# An antibody Fv against a DUF370 domain-containing protein

A surface that mixes charged and hydrophobic side chains poses a double problem: a binder must cover the nonpolar groups without stranding the charges beside them. The site considered here, on a DUF370 domain-containing protein from Bacillota, is such a surface, with a lysine-rich helix adjoining nonpolar and acidic residues. All structures and outcomes below are computational predictions, and none comes from an assay.

Target sequence: MFIHLSNNESVSEKNIVGIFNLETASMQSDTREFLKQKQKELRTVSLGDDIPEAFVLCDDEYAETVYFTCISAKALAKRGQKAL

Starting Fv: VH: DVQLQESGPSLVKPSQTLSLTCSVTGDSIRGQEWSWIRKFPGNRLEYMGYVFTRRLKYYNPSLKSRISITRDTSKNQYYLDLNSVTTEDTATYYCANLALDYWGQGTLVTVSA VL: DIVLTQSPATLSVTPGNSVSLSCRASQSVNSYLHWYQQKSHESPRLLIKYASTRVSGIPSRFRGRGRGTRFRLSINSVETEDFGMYFCQQDKTDHETFGGGTKLEIK

The two are predicted to dock like this:
């Protein structure tokens, strides 16, 4: 089952570790440091040109990837519920 | 390949604001984010801060109340503003990517009456 | 703050000989320690990332090792182009810090 993170990008629901509101989660220094390290490793994908609302942490058998999306964390969570 | 170029005044008077621009060009700038570093006389390097995705930012606590880092994504330009400078802010200022593997050539800024 | 202490402050060497530079962190940075070279009138150049990973284009005579609080940069058979300043840097935290540097100079 796949969840759309944008018009052009979807991820397998089984690979999703978490869906996070960017503004509130990034208030924590551990979260900012984690996201900064992922950016330095080129393990981030920015979806769209607008200011992101959420990030989605995915983990497959090879790597962790962080997707920044303009779709809110609430909206993404509802998409996961529908896919069930 | 990424090219960074700092620009701005080389001389600033005490109590004024130091304003620098980093212009970024090249075919490898996609997905990169940027930061500012300065090197004092005597070879001491200081990490100044970054802004990532317009929501993630960090400023060195020693500069926190005086520093602002902003960007203009349409021009691939990144800005450093440092308020209320003193002679202790005399340094060579560099912009670099977040991983610090691409650096500009640096610009010497002297703070002098 | 994570303080990085580099030693020696100055290292004089005859070209062809090998050297080892030290960087000690005041607390663990795991493998988030990087090495830079800076020659006169140039910008810093990243040599080694994540303690031991040589950056593309860096000669194999440069080798980094270490983890936690103790790190070393080795240069086998120093060449005349290698003289200059060497800095370690940690980015385990947002408050990134640099060591005070080691000057590598001709003996």
């Amino acid at each position: 089952m796949f969840i759309h993170l944008s018009n052009n990008e979807s991820v397998s629901e089984k690979n999703i570790v978490g869906i996070f509101n960017l503004e509130t989660a990034s208030m924590q220094s551990d979260t900012r440091e984690f996201l900064k390290q992922k950016q330095k490793e080129l393990r981030t994908v920015s979806l769209g040109d607008d200011i992101p609302e959420a990030f989605v942490l995915c983990d497959d058998e090879y790597a962790e990837t962080v997707y920044f999306t303009c779709i809110s964390a609430k909206a993404l969570a509802k998409r996961g519920q529908k896919a069930l | 390949d990424v090219q960074l170029q700092e620009s701005g005044p080389s001389l600033v008077k005490p109590s004024q604001t130091l304003s620098l621009t980093c212009s970024v060009t090249g075919d490898s700038i996609r997905g990169q984010e940027w930061s500012w570093i300065r090197k004092f006389p005597g070879n001491r390097l200081e990490y100044m801060g970054y802004v990532f995705t317009r929501r993630l930012k960090y400023y060195n606590p020693s500069l926190k109340s005086r520093i602002s880092i902003t960007r203009d994504t349409s021009k691939n330009q990144y800005y450093l503003d440092l308020n209320s400078v003193t002679t202790e802010d005399t340094a060579t200022y560099y912009c670099a990517n977040l991983a610090l593997d691409y650096w500009g050539q640096g610009t010497l800024v002297t703070v002098s009456a | 703050d994570i303080v990085l202490t580099q030693s020696p402050a100055t290292l004089s060497v005859t070209p062809g000989n090998s050297v080892s530079l030290s960087c000690r962190a005041s607390q663990s940075v795991n493998s988030y320690l990087h090495w830079y070279q800076q020659k006169s009138h140039e910008s810093p150049r990243l040599l080694i990332k994540y303690a031991s990973t040589r950056v593309s284009g860096i000669p194999s005579r440069f080798r980094g090792r270490g983890r936690g609080t103790r790190f070393r940069l080795s240069i086998n058979s120093v060449e005349t182009e290698d003289f200059g300043m060497y800095f370690c840097q940690q980015d385990k935290t947002d408050h990134e810090t640099f060591g005070g540097g080691t000057k590598l100079e001709i003996k």

Numbering is sequential along each chain and follows no antibody scheme. Binder residues are marked heavy or light, and unmarked residues belong to the target. Each step is compared with the baseline, the best design up to that point.

In the starting model, light D91, D94 and E96 form salt bridges along the helix bearing R32, K36 and K40. Heavy F52 and L56 lie against L35 and neighbouring residues, while heavy R55 reaches E23.

## CDR-H2 and CDR-L3

Step 1. With heavy R55K, predicted binding stays about level. The lysine still lies against L22 and I51 and touches E23, but lacks the arginine's salt bridge to E23 and hydrogen bond to the P52 backbone. A long, positive side chain may be enough here. The baseline keeps arginine.

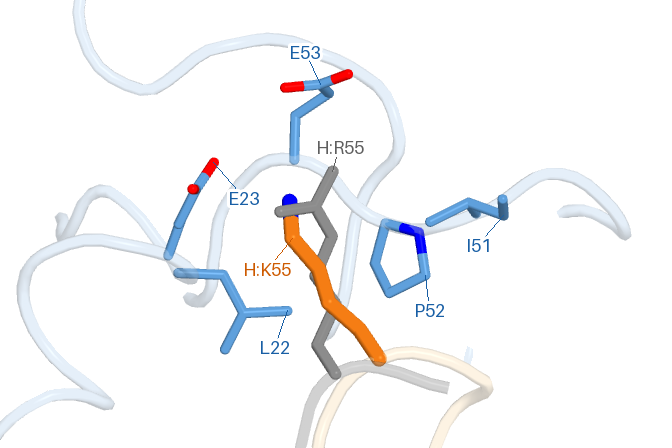
Heavy R55K near target L22, E23, I51 and P52, with the old side chain in gray, the new one in orange and target residues in blue. In every panel, a dashed line is a polar contact in that particular model; a bond that most other predictions lack is treated as absent in the text.

Step 2. Heavy R54N with light T93A seems to help predicted binding, and becomes the baseline. The asparagine gives up contact with I51, and the alanine only grazes E33. Nearby, heavy R55 gains a backbone hydrogen bond to S26 and heavy L56 reaches F68, although other contacts lapse. The substituted residues' own contacts do not explain the gain.

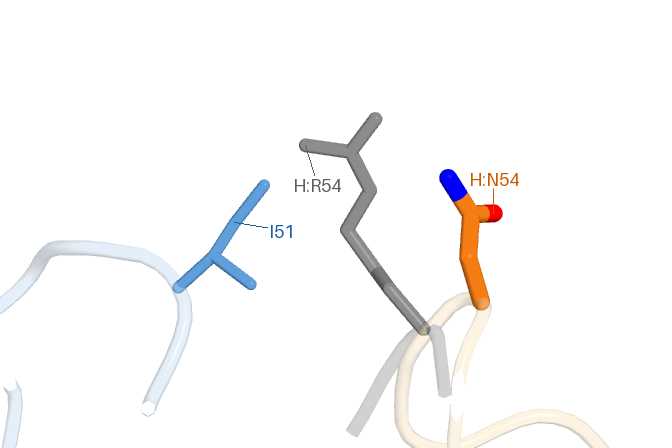
Heavy R54N beside target I51.

Step 3. Light D91H is predicted to destabilize the complex severely, leaving no reliable pose. The aspartate forms a salt bridge with K40 and a backbone hydrogen bond to Q37. Histidine is bulkier and lacks the negative charge, so it probably suits this lysine-rich spot poorly. The baseline stands.

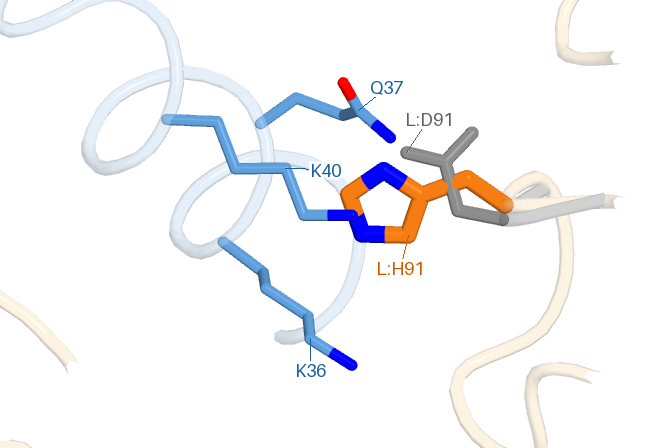
Light D91H, laid onto the earlier design's pose, near target K36, Q37 and K40.

## The helix face and its surroundings

Step 4. The variant with heavy E33M/K57L/L98I and light A93T probably binds more strongly, by prediction, and is carried forward. Where the glutamate only brushed Q39, methionine lies across L35, K36 and Q39, plausibly covering their nonpolar portions. The restored light T93 makes a backbone hydrogen bond to K36. Heavy I98 keeps the leucine's partners, and heavy L57 just skims R32. No single substitution can be credited.

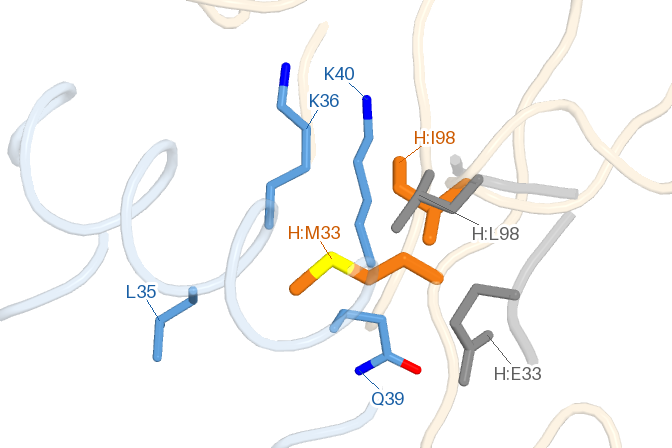
Heavy L98I and E33M against target L35, K36, Q39 and K40.

Step 5. Under heavy R30Q/R55N/L57P/A99M, predicted binding falls sharply and no dependable pose emerges. The substitutions remove the arginines that touch D49 and pair with E23, and proline may distort CDR-H2. Heavy positions 57 and 99 had little target contact to lose. The causes cannot be separated, and the set is dropped.

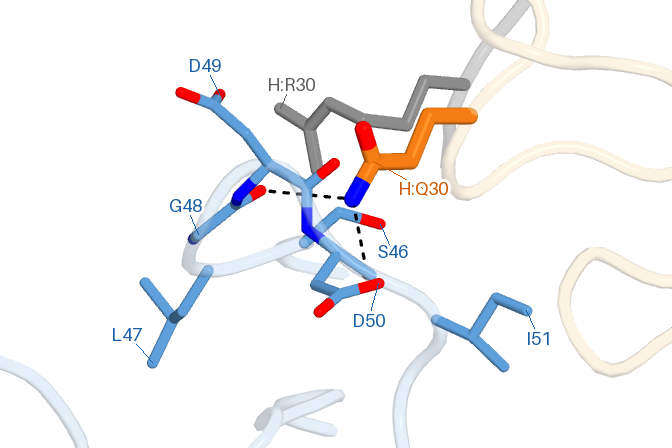
Heavy R30Q beside the target stretch from S46 to I51, including D49.

Step 6. Light Y32N/E96V appears to hurt modelled binding badly and is not kept. The tyrosine rests on Q37 and the glutamate bridges K36 and K40, whereas neither replacement holds any lasting contact. Valine cannot balance the lysines' charge, a likely cost, though the lost aromatic ring may also matter.

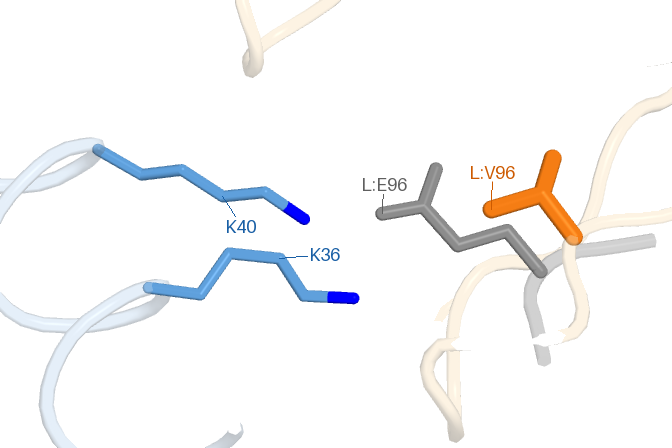
Light E96V near target K36 and K40.

Step 7. Heavy Q32K/T53S/N54R is predicted to stabilize the complex and gives the next baseline. The returning heavy R54 rests on I51, while the smaller serine lets go of P52 and the lysine, like its predecessor, hardly meets Q39. Heavy R55 regains L22 and heavy L56 regains F68, which suggests a better-seated loop. Since swaps in both directions at heavy 54 accompany gains, neither residue is clearly superior.

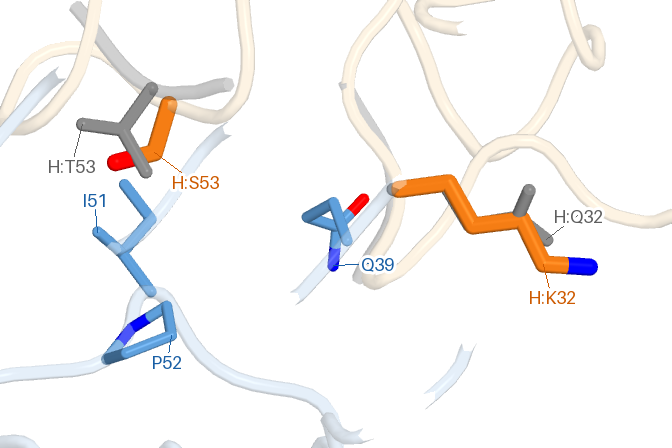
Heavy T53S and Q32K near target Q39, I51 and P52.

Step 8. The variant with heavy S53T/R54N and light E96V is expected to bind far less strongly, and cannot be placed with confidence. Both heavy substitutions restore residues that an earlier baseline tolerated. Suspicion therefore falls mainly on the valine, which again removes the acid paired with K36 and K40. The baseline is unchanged.

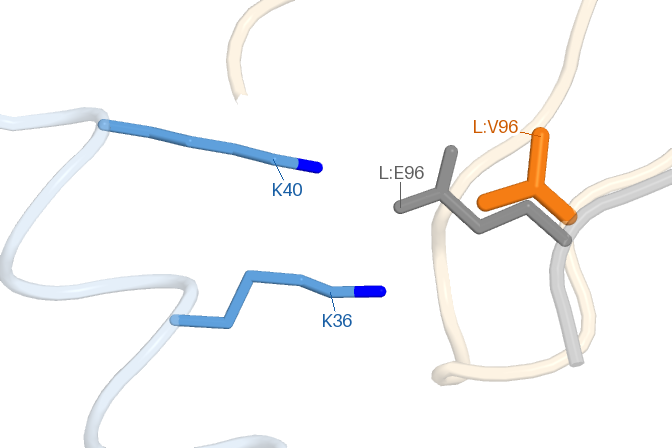
Light E96V beside target K36 and K40.

Step 9. With heavy K32I/R54Y and light D94N, predicted binding drops steeply, so the baseline holds. The heavy replacements keep much the same contacts with Q39 and I51. The asparagine retains the backbone hydrogen bond to E33, but trades salt bridges with R32 and K36 for a neutral hydrogen bond to K36. Lost charge pairing may outweigh any relief of repulsion from E33.

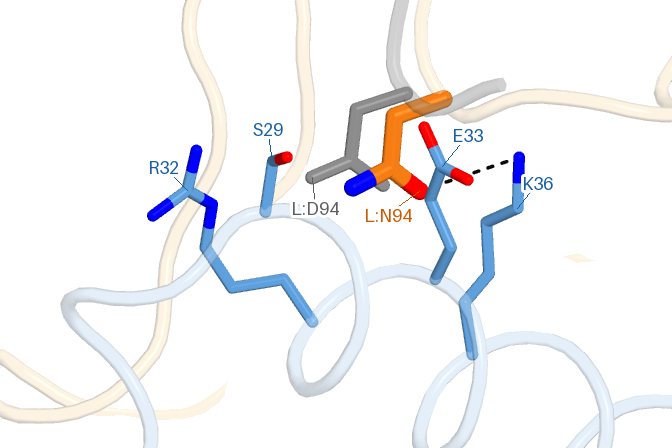
Light D94N among target S29, R32, E33 and K36.

## The patch around L22, I51 and F68

Step 10. Heavy F52L/R55G with light E96T seems to do great harm to predicted binding and is set aside. Leucine keeps the phenylalanine's contact with F68 but misses P52. Glycine preserves only the backbone hydrogen bond to S26, giving up L22 and the salt bridges to E23 and E53. Threonine offers K36 a hydrogen bond in place of the glutamate's pairing with K36 and K40. Any of these losses could contribute.

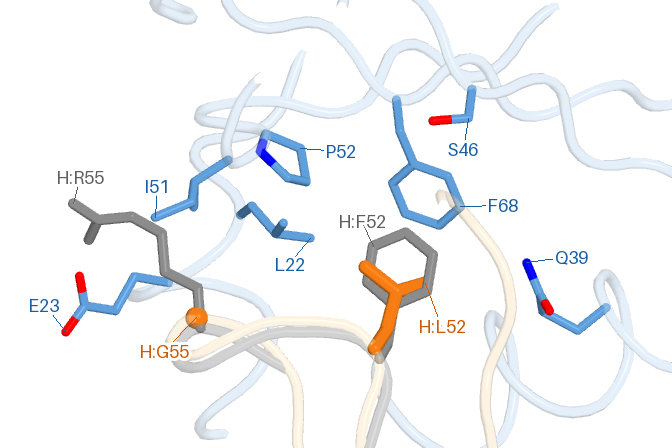
Heavy R55G and F52L near target L22, E23, P52 and F68.

Step 11. The computed outcome of heavy F52R/R55Q with light Y50E is a much less stable complex, and the baseline stays. Arginine at heavy 52 touches F68 but not P52, and brings a charge to a nonpolar patch. Glutamine at heavy 55 still reaches L22 without pairing with E23 or E53, hinting that length cannot replace charge. The light glutamate loses the tyrosine's marginal contact with Q37 and K40.

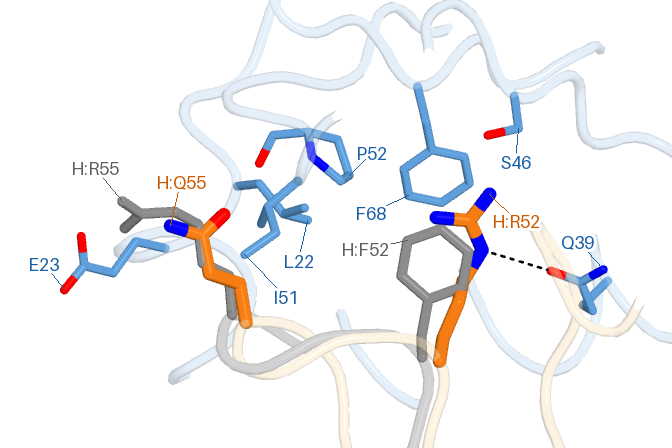
Heavy R55Q and F52R near target L22, E23, P52 and F68.

Step 12. The heavy G31F/L56Y variant is predicted to bind much less strongly, yields no credible pose and is discarded. The glycine's backbone hydrogen-bonds to Q39 and S46, a close approach that a large side chain could obstruct. The leucine sits among R32, L35 and F68, where tyrosine may not fit.

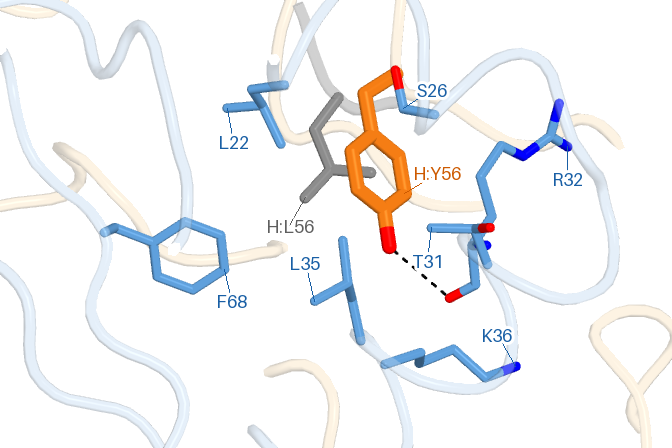
Heavy L56Y among target L22, S26, R32, L35 and F68.

Step 13. With heavy L56W alone, predicted binding goes down steeply, again without a trustworthy pose. This isolates the position: the space bounded by R32, L35 and F68 apparently accepts leucine but not a bulky ring, consistent with the tyrosine variant. Leucine is retained.

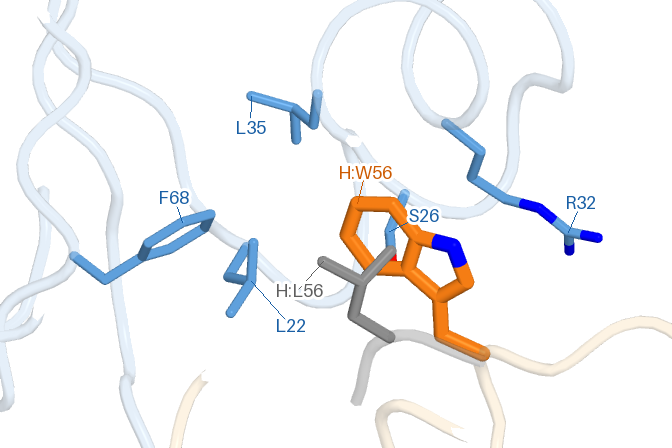
Heavy L56W among target L22, S26, R32, L35 and F68.

Step 14. Heavy S53D seems to help predicted binding and enters the baseline. Aspartate rests against I51, which serine only grazed. Heavy R55 recovers its hydrogen bond to the P52 backbone, while heavy R30 loses one to the G48 backbone. The acid may steady the arginine-rich loop, but it forms no salt bridge with the target, and the contacts explain the gain only in part.

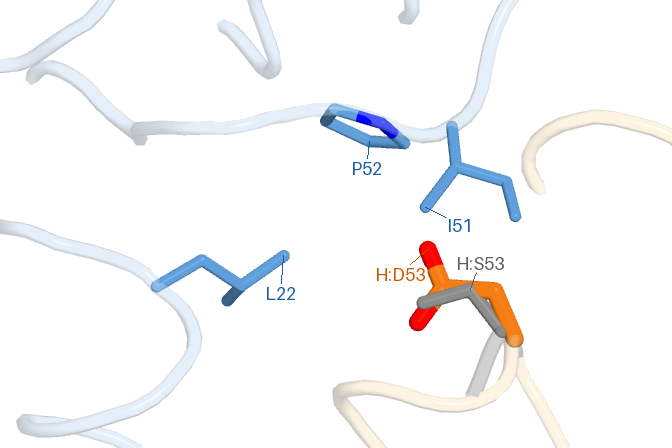
Heavy S53D near target L22, I51 and P52.

## Around K36 and K40

Step 15. Heavy K32Y/Y50L/I98L with light D91E is predicted to destabilize the complex greatly, with no convincing pose, and is not adopted. Heavy 32 had little contact, and leucine at heavy 98 was tolerated earlier. Likelier causes are the loss of the heavy Y50 ring from K36 and the longer reach of the light 91 acid facing K40, though neither is tested alone.

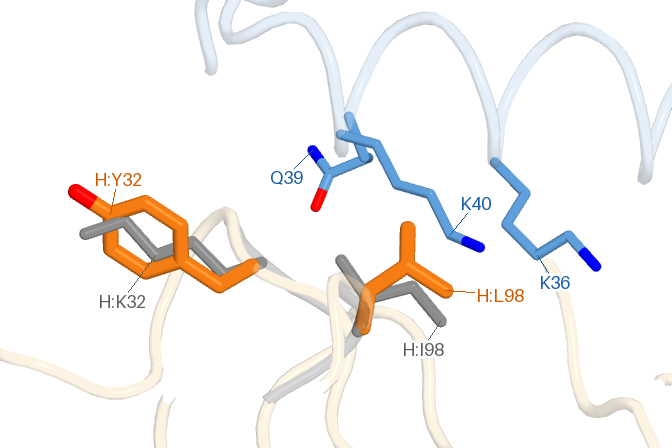
Heavy K32Y and I98L, laid onto the earlier design's pose, near target K36, Q39 and K40.

Step 16. The variant with heavy I98N and light Y32F is expected to bind far less strongly, so the baseline remains. Phenylalanine keeps the contact with Q37. Asparagine still touches K36 and K40 and adds a hydrogen bond to the K36 backbone, but K36 loses its bonds to light T93 and D94. A polar group may disturb lysines that a nonpolar side chain supports, although the missing tyrosine hydroxyl could also count.

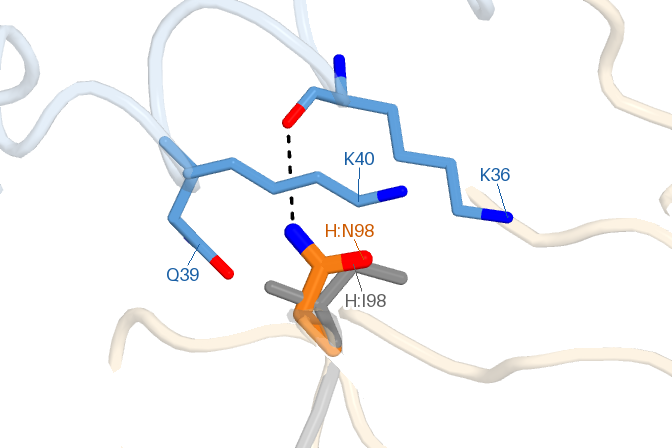
Heavy I98N against target K36, Q39 and K40.

Step 17. With light Y50V/D94N, predicted binding goes down, plainly though not drastically, and the pair is not kept. Valine loses only faint contacts with Q37 and K40. Asparagine again forfeits the salt bridges to R32 and K36, and across the interface heavy R55 loses its bridge to E23. Both variants carrying this amide fare worse, which suggests that the charge matters.

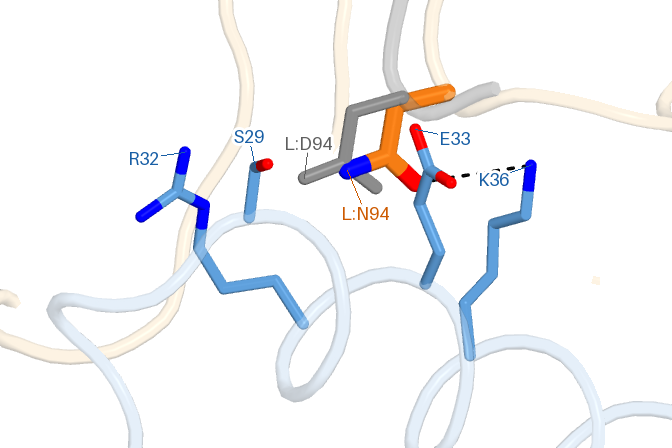
Light D94N near target S29, R32, E33 and K36.

Step 18. Heavy Y50E with light Y50H appears to hurt predicted binding severely, leaving the baseline in place. The glutamate adds a salt bridge to K36, where the tyrosine only made close contact, and the histidine has no stable partner. Heavy D53 and R54 both leave I51. Since light D94 and E96 already serve K36, another acid may crowd like charges while removing useful aromatic cover.

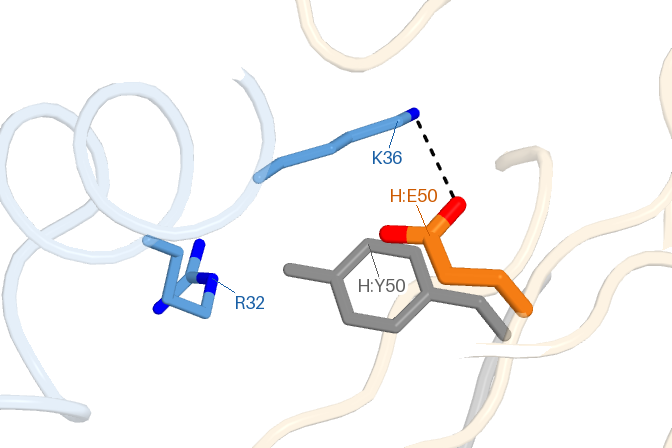
Heavy Y50E near target R32 and K36.

## The assembled interface

The best design is the baseline set in step 14. It has a confidently modelled interface and is predicted to bind far better than the starting Fv. Its net substitutions are heavy Q32K/E33M/T53D/K57L/L98I, and the light chain ends as it began.

Final Fv: VH: DVQLQESGPSLVKPSQTLSLTCSVTGDSIRGKMWSWIRKFPGNRLEYMGYVFDRRLLYYNPSLKSRISITRDTSKNQYYLDLNSVTTEDTATYYCANIALDYWGQGTLVTVSA VL: DIVLTQSPATLSVTPGNSVSLSCRASQSVNSYLHWYQQKSHESPRLLIKYASTRVSGIPSRFRGRGRGTRFRLSINSVETEDFGMYFCQQDKTDHETFGGGTKLEIK

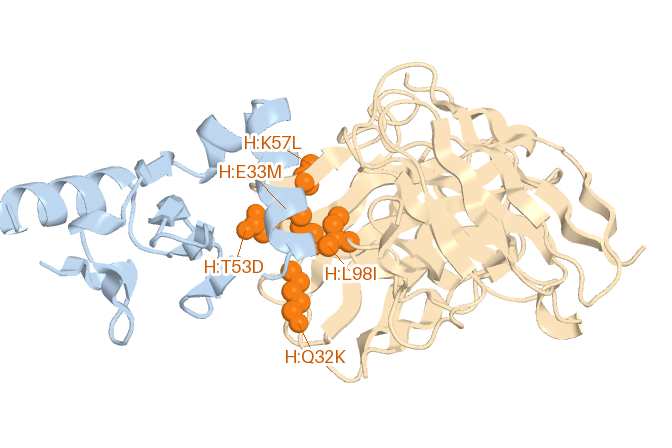
The whole final complex, with the target in pale blue, the binder in pale orange and side chains that differ from the start as orange spheres.

## What this target wants from a binder

Along the helix, the predictions favor acids at light 91, 94 and 96, paired with R32, K36 and K40, and nonpolar or aromatic cover from heavy M33, Y50 and I98. Light Y32 rests on Q37, and heavy G31 brings its backbone close to Q39 and S46.

On the neighbouring patch, they favor phenylalanine at heavy 52 and leucine at heavy 56, both against F68, and aspartate over serine at heavy 53 beside I51. Heavy 55 appears to need a long, positive side chain near E23, with arginine and lysine about equal. Heavy 54 is more permissive.

The clearest things to avoid are histidine at light 91 and tryptophan at heavy 56, each tested alone. Evidence from combined substitutions also argues against neutralizing light 94, light 96 or heavy 55, enlarging heavy 31, and replacing the cover over K36 with polar groups, even when they add a hydrogen bond or salt bridge.